Replacing residues in a nanobody against a DUF1653 protein

The target is a bacterial DUF1653 domain-containing protein: MTETEARALATHRHYKGGLYRVIGVARHSETEEAMIVYEHLWPHERGLWVRPAAMFNETLADGTPRFAPLDIPL

The starting nanobody, numbered sequentially rather than by an antibody scheme, is: QVQLVESGGGLVQAGGSLRLSCTASGRTSRIDDMAWFRQAPGKEREFLATVNWRSGSTYYMDSVKGRFTISRDKGKNTVYLQMDSLKPEDTAVYYCTASRHHDDDREYWGQGTQVTVSS

Computed backbone of the complex, before any changes:
């Protein structure tokens, strides 16, 4: 998909510029840890991923969010 | 395992240019992106720019956009950082990285190359 198409769907931007859509929150079946379910849209191949919510919401050492929320388009 | 070797650092006058190179070797078939970070004295490492290995798409931090250009040569397994209009605040150790997944913290890191910009 193109960057323009992905930007229309994306909920977050990774600090390396990739566009992602958070689909929801799941619980790990064995640990019950909250897991963010999210889709990589662009520039790599589309894929469905999961990451612990704490890791998804973390900041890098310089304070940059790993995944920055995008504003809702007007 | 992936090994990364940076080169091209050095001393340059403000307003000048340098081109950094980083060559990847080893198990490079799963590299998803290559990127540049830097760390100035007394500061945390900061991300600068990345290139997607398959597509060639690039992304830059605002602080370097328009002055720095990342590119890749897939045949040589090499990524470049062309740095123009250099400023004293660009003085840092510059690191090359390679990632199997662009959102993965398990990046491979080079040893770094020093860039010093004098006024």
């Amino acid at each position: 998909m193109t960057e323009t198409e992905a930007r229309a769907l994306a909920t977050h931007r990774h600090y390396k510029g990739g566009l992602y859509r958070v689909i929801g929150v799941a619980r790990h079946s064995e640990t019950e840890e909250a897991m963010i379910v999210y889709e990589h849209l662009w520039p790599h191949e589309r894929g469905l991923w999961v990451r612990p919510a704490a890791m998804f919401n973390e900041t890098l050492a310089d304070g940059t969010p790993r995944f920055a929320p995008l504003d809702i388009p007007l | 395992q992936v090994q990364l070797v940076e080169s091209g650092g050095g001393l340059v006058q403000a307003g000048g240019s340098l081109r950094l190179s980083c060559t990847a070797s080893g198990r490079t078939s799963r590299i998803d992106d290559m990127a540049w970070f830097r760390q100035a004295p007394g500061k945390e490492r900061e991300f600068l720019a990345t290139v997607n290995w398959r597509s060639g798409s690039t992304y830059y931090m605002d602080s370097v956009k328009g002055r720095f250009t990342i590119s890749r040569d897939k045949g040589k397994n090499t990524v470049y950082l062309q740095m123009d209009s250099l400023k004293p605040e660009d003085t840092a150790v510059y690191y090359c990285t390679a990632s199997r997944h662009h959102d993965d913290d398990r990046e491979y890191w080079g040893q770094g190359t020093q860039v010093t910009v004098s006024s």

All structures and binding outcomes here are computational estimates, and none has been measured.

Is the nanobody predicted to bind worse after Asn52→Phe than it does at the start? No, it is predicted to bind far better. Asn52, in CDR2, lies against the target's Pro43 and His44 and hydrogen bonds to the latter. Phenylalanine gives up that bond and rests on the target's Gly17, Trp42 and Pro43, a surface that plausibly suits a flat ring. The binder's Arg54 gains hydrogen bonds to His44 and its Thr50 gains one to the target's Lys16 backbone, although its Asp32 loses some contact with His44. This design becomes the reference, the best so far and the basis for further replacements.

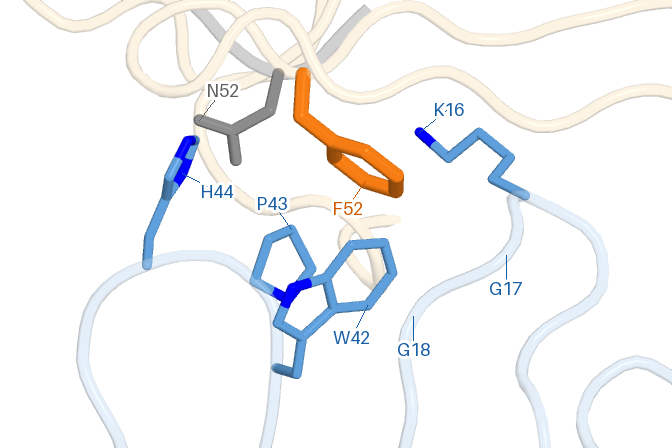
Asn52→Phe beside the target's Gly17, Trp42, Pro43 and His44, with the old side chain gray, the new one orange and target residues blue. Each close-up shows one of several predicted models, with close polar atoms joined by dashes; the text counts only contacts that most of the models share.

Is Phe52→Gln expected to strengthen or weaken binding? To weaken it greatly, so Phe52 stays. Glutamine leaves the target's Gly17 and Trp42 and hydrogen bonds to His44, much as asparagine did. The binder's Asp32, Thr50 and Arg54 each lose a hydrogen bond. An amide here seems a poor exchange for the ring.

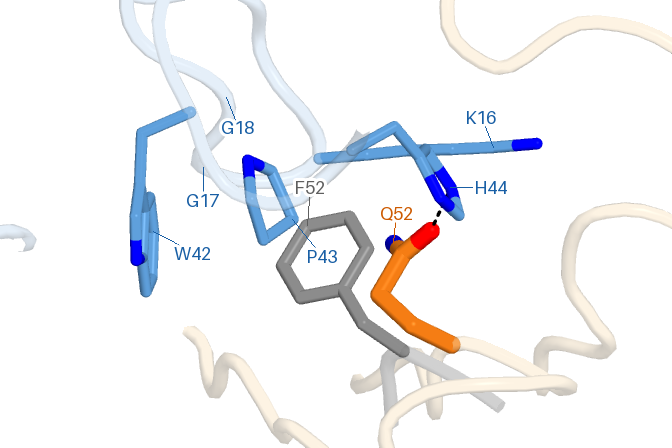
Phe52→Gln with the target's Gly17, Trp42, Pro43 and His44.

Is Phe52→Ile deleterious to predicted binding? Yes, and the reference is unchanged. Isoleucine touches the target's Pro43 and His44 but misses Gly17 and Trp42. The binder's Thr50, Arg54 and Ser55 lose hydrogen bonds, while its His102 gains some packing. Hydrophobicity alone appears insufficient, and the breadth of the ring probably matters.

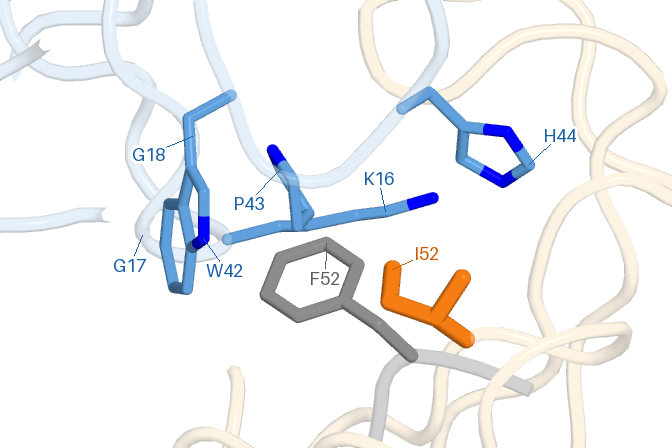
Phe52→Ile with the target's Gly17, Trp42, Pro43 and His44.

Does Asp103→Lys make a worse predicted binder than the reference? Yes, a far worse one, and it is dropped. Asp103, in CDR3, forms a salt bridge and a backbone hydrogen bond with the target's Arg51, hydrogen bonds to Tyr38, and nestles among His14, Tyr20 and Phe67. Lysine makes no lasting contact with the target. Its positive charge is presumably unwelcome beside the arginine.

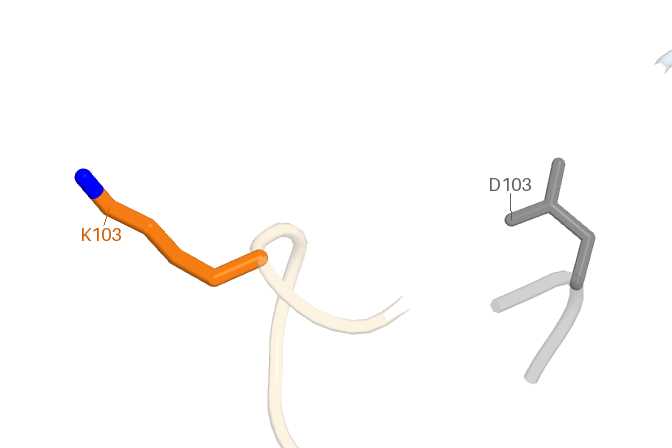
Asp103→Lys, with the earlier binder laid onto the new pose and no target residue near enough to draw.

Should Arg54→Lys strengthen or weaken binding? It is predicted to weaken it, so Arg54 remains. This CDR2 arginine lies against the target's His44, hydrogen bonds to it and forms a salt bridge with Glu45. Lysine keeps the charge yet only grazes these loop residues, and the binder's Thr50 loses its bond to the target's Lys16 backbone. Arginine's reach and flat, hydrogen-bonding tip likely count alongside its charge.

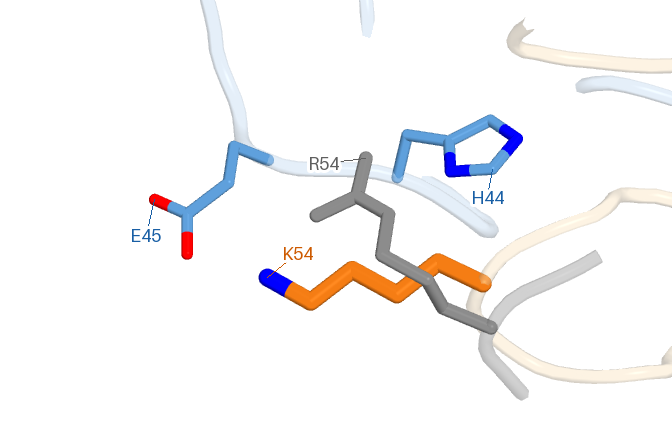
Arg54→Lys with the target's His44 and Glu45.

Is Tyr59→Ile harmful to modelled binding? Yes, severely, and it is set aside. Tyr59, in CDR2, covers the target's Arg13, Lys16 and Gly17. With isoleucine the nanobody shifts, and the new side chain meets Gly17, Trp42 and Pro43. The binder's framework residues Glu44 and Phe47 lose contact with the target's Ala61 and Tyr15, respectively. The tyrosine may help seat the whole nanobody.

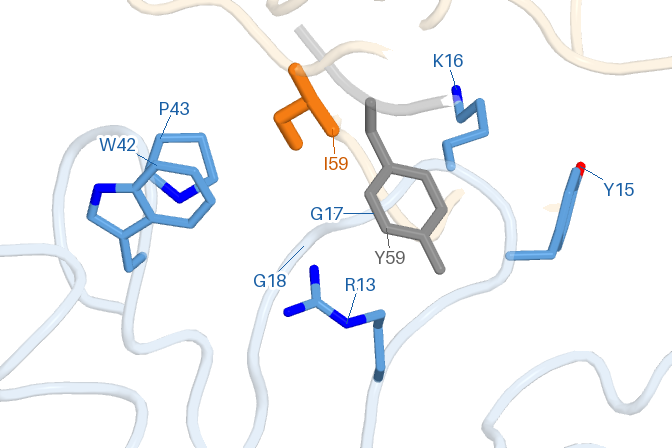
Tyr59→Ile with the target's Arg13, Lys16, Gly17, Trp42 and Pro43.

Would the nanobody bind worse than the reference after Ser99→Trp? Yes, far worse in the prediction, so Ser99 is kept. This small CDR3 residue hydrogen bonds to the target's Lys16. With tryptophan, the complex cannot be modelled reliably, so there are no new contacts to interpret. A lack of room for the large ring is a reasonable guess.

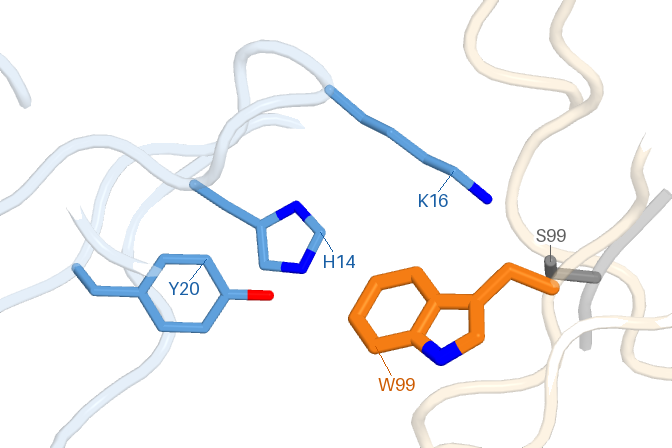
Ser99→Trp with the target's His14, Lys16 and Tyr20.

Is His102→Pro predicted to strengthen or weaken binding? To strengthen it, and the reference now carries Pro102 along with Phe52. His102, in CDR3, lies against the target's Tyr20 and His40, hydrogen bonds to both, and makes a backbone bond to Lys16. Proline keeps only the packing against His40, and the binder's Phe52 loses touch with the target's Trp42. The contacts do not explain the gain. Proline restricts the backbone, so it may hold the loop in a useful shape.

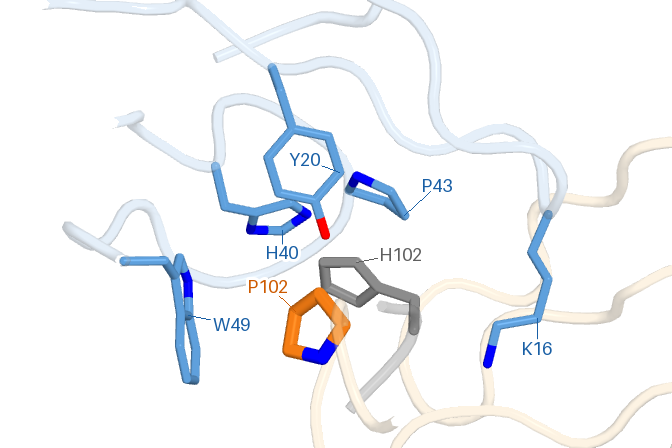
His102→Pro with the target's Lys16, Tyr20 and His40.

Is Ser99→Arg deleterious in the prediction? Yes, strongly, and it is not kept. The serine's hydrogen bond to the target's Lys16 gives way to a positive charge close to that lysine. The binder's Glu107 gains a salt bridge to Lys16, but this does not compensate. Bulk may be a problem, as with tryptophan, with repulsion added.

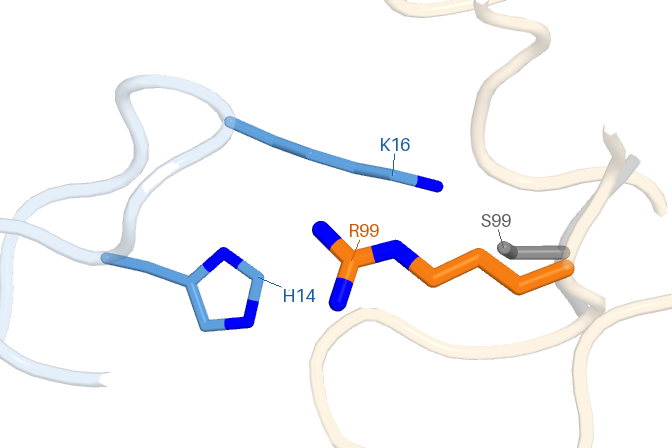
Ser99→Arg with the target's His14 and Lys16.

Is the Asp103→Leu variant a worse binder than the reference? Yes, it is computed to be worse, and Asp103 stays. Leucine resembles aspartate in shape but has neither charge nor polar atoms in its side chain. It loses the bonds to the target's Tyr38 and Arg51 and the contact with Phe67, leaning on Trp49 instead. The site seems to need the carboxylate.

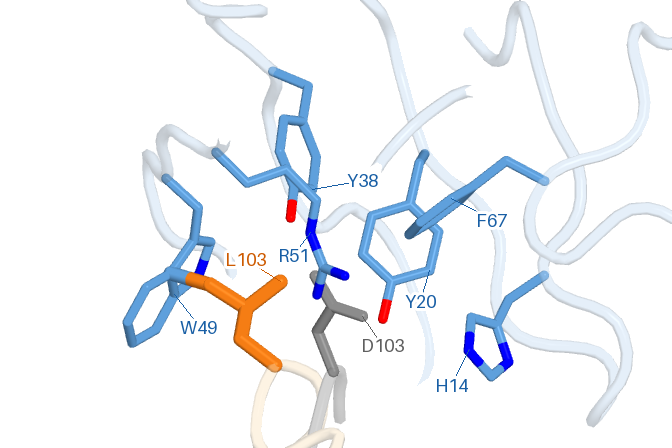
Asp103→Leu with the target's Tyr38, Trp49, Arg51 and Phe67.

Does Pro102→Leu strengthen or weaken predicted binding? It weakens it greatly, so the proline remains. Leucine keeps the contact with the target's His40 and adds Pro43, while the binder's Phe52 regains the target's Trp42. The binder's Asp105 comes near the like-charged Glu58 of the target, but the contacts hardly account for so large a loss. The result fits the idea that proline contributes through backbone shape.

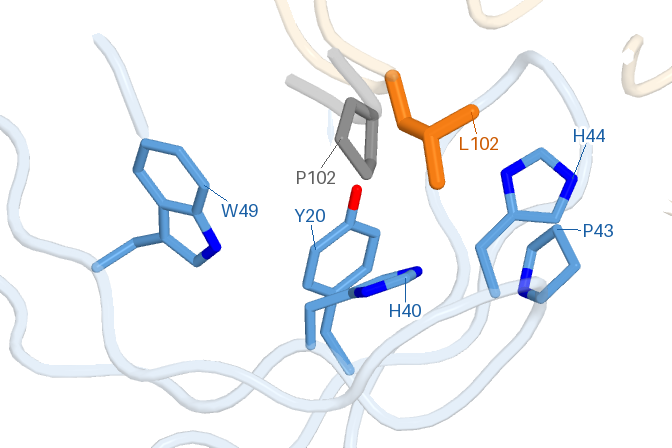
Pro102→Leu with the target's His40 and Pro43.

Is Asp33→Tyr expected to be detrimental? Yes, markedly, and the reference stands. Asp33, in CDR1, sits against the target's Lys16 in a salt bridge. Tyrosine still touches the lysine and hydrogen bonds to it, but offers no charge. The binder's Thr50 and Ser99 both lose their hold on Lys16, though its Glu107 gains a salt bridge there. The ring probably disturbs a close arrangement of small polar groups around the lysine.

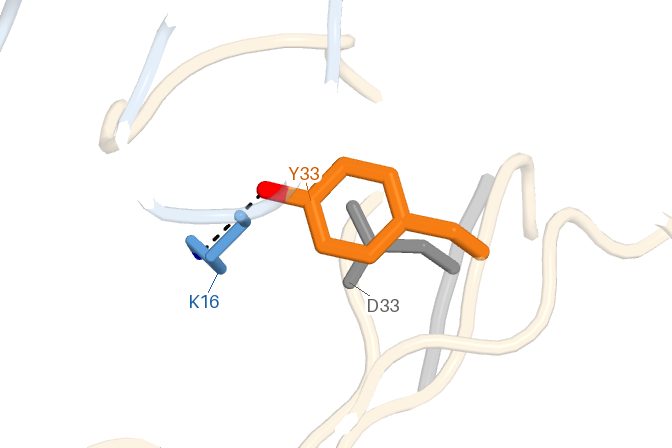
Asp33→Tyr with the target's Lys16.

Is predicted binding worse after Ser99→Asn than in the reference? Yes, it is worse, and the serine is retained. Asparagine can accept hydrogen bonds, yet here it only brushes the target's Lys16, and a new salt bridge from the binder's Glu107 does not make up the difference. The penalty is milder than with tryptophan or arginine, suggesting that both small size and a well-placed hydroxyl matter.

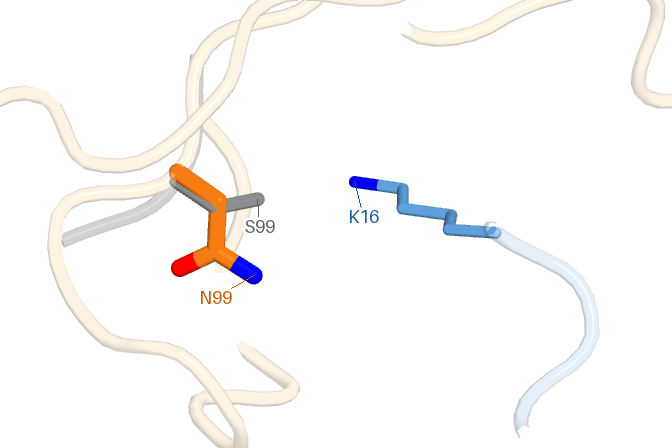
Ser99→Asn with the target's Lys16.

Is Asp103→Phe likely to strengthen or weaken binding? It is predicted to weaken it, and is discarded. Like leucine, phenylalanine settles on the target's Trp49 and gives up Tyr38, Arg51 and Phe67. The binder's His101 loses its own contact with Trp49, and its Ser99 loses the bond to the target's Lys16. Even among aromatic neighbours, a ring apparently cannot replace the aspartate's polar bonds.

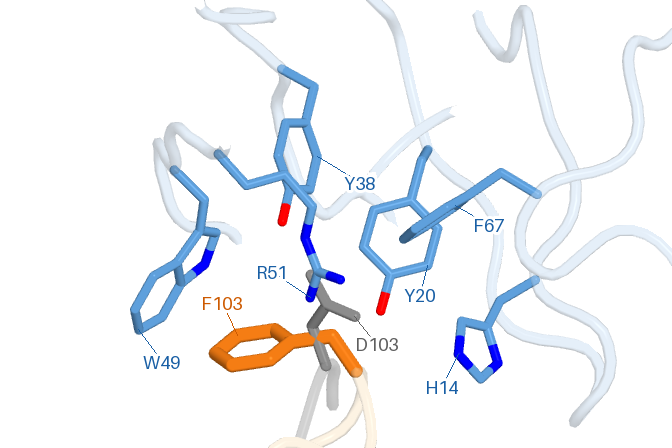
Asp103→Phe with the target's Tyr38, Trp49, Arg51 and Phe67.

Is Asp105→Pro deleterious to computed binding? No, it is advantageous, and Pro105 joins Phe52 and Pro102 in the reference. Asp105, in CDR3, has a salt bridge with the target's Arg51, whereas proline only skims Arg51 and Arg66. Losing a salt bridge does not explain an improvement. Proline may stiffen the loop, or removing a nearby negative charge may leave the binder's Asp103 better placed to engage those arginines.

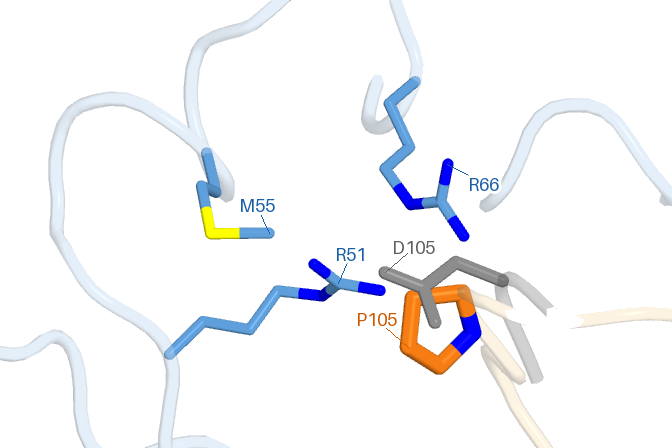
Asp105→Pro with the target's Arg51, Met55 and Arg66.

Does Asp32→Leu leave the nanobody binding worse than the reference? Yes, it is predicted to bind far worse, so Asp32 stays. This CDR1 aspartate hydrogen bonds to the target's His44 but sits near the like-charged Glu45. Leucine removes that repulsion and rests against His44 without bonding to it. The binder's Arg54 also loses its hydrogen bonds and packing with His44, which probably outweighs new contacts made by Phe52 and Pro102.

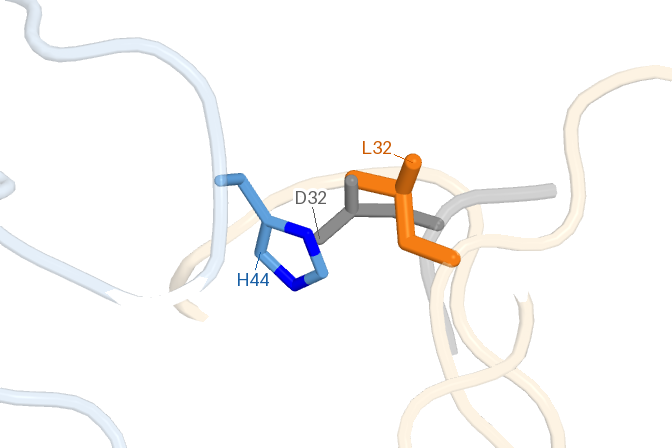
Asp32→Leu with the target's His44.

Would Asp32→Val strengthen or weaken modelled binding? It weakens it sharply, and the reference is again unchanged. The smaller valine also trades the hydrogen bond for nonpolar contact with the target's His44. The binder's Phe52 and Pro102 now touch that histidine, but Arg54 lets go of it once more. The shared pattern suggests that Asp32 both bonds to His44 and helps position Arg54.

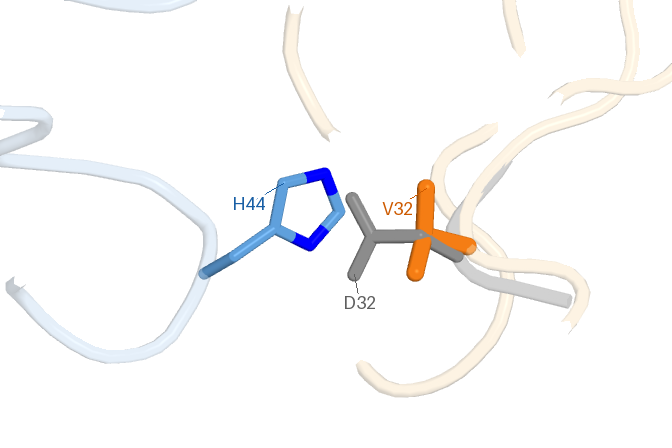
Asp32→Val with the target's His44.

Is Arg54→Ser predicted to be deleterious? Yes, very much so, and Arg54 is kept. Serine has no persistent contact with the target, so the bonds to His44 and the salt bridge with Glu45 disappear. Lysine was costly here too, and serine, lacking both length and charge, seems even less able to reach this loop.

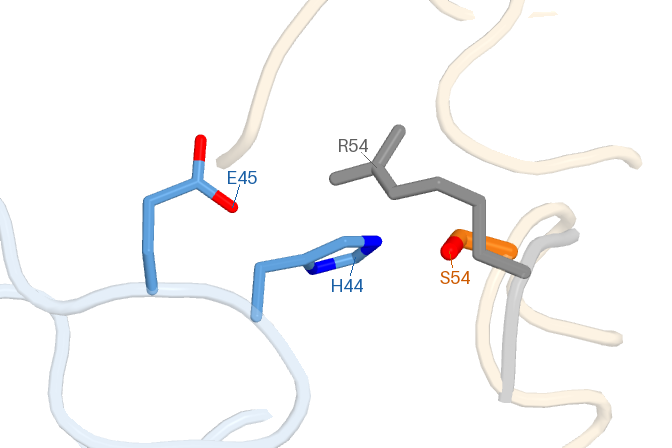
Arg54→Ser with the target's His44 and Glu45.

The best design overall carries Asn52→Phe, His102→Pro and Asp105→Pro. It is predicted to bind far better than the starting nanobody, and its interface is modelled with confidence.

Its sequence is: QVQLVESGGGLVQAGGSLRLSCTASGRTSRIDDMAWFRQAPGKEREFLATVFWRSGSTYYMDSVKGRFTISRDKGKNTVYLQMDSLKPEDTAVYYCTASRHPDDPREYWGQGTQVTVSS

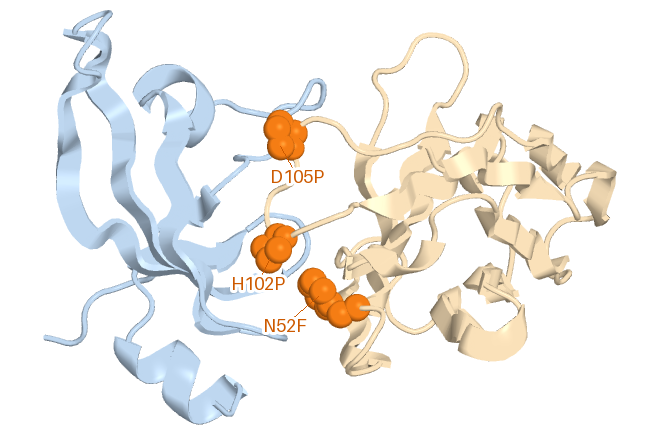
The whole final complex, with the target pale blue, the binder pale orange and the side chains that differ from the start as orange spheres.

What, then, does this target want from a binder? Around the target's Lys16, the predictions favor small polar partners: aspartate at binder position 33 for a salt bridge and serine at 99 for a hydrogen bond. They disfavor larger side chains at either position, including a positive one at 99. Nearby they favor aromatic rings, with the binder's Tyr59 over the target's Arg13, Lys16 and Gly17, and its Phe52 against Lys16 and Pro43 in the final model. Isoleucine falls short at both, as do amides at 52. The framework's Phe37 and Phe47 also cover the target's Tyr15, though neither was varied.

At the target's His44 and Glu45, the predictions favor the binder's Asp32 and Arg54 together, and advise against a nonpolar residue at 32 or a shorter one at 54. They also favor aspartate at binder position 103, which in the final model hydrogen bonds to the target's His14 and Tyr38 and forms salt bridges with Arg51 and Arg66. Hydrophobic side chains there are best avoided, and lysine more so. On either side of that aspartate, at 102 and 105, the predictions favor proline, probably more for the shape it gives CDR3 than for what it touches.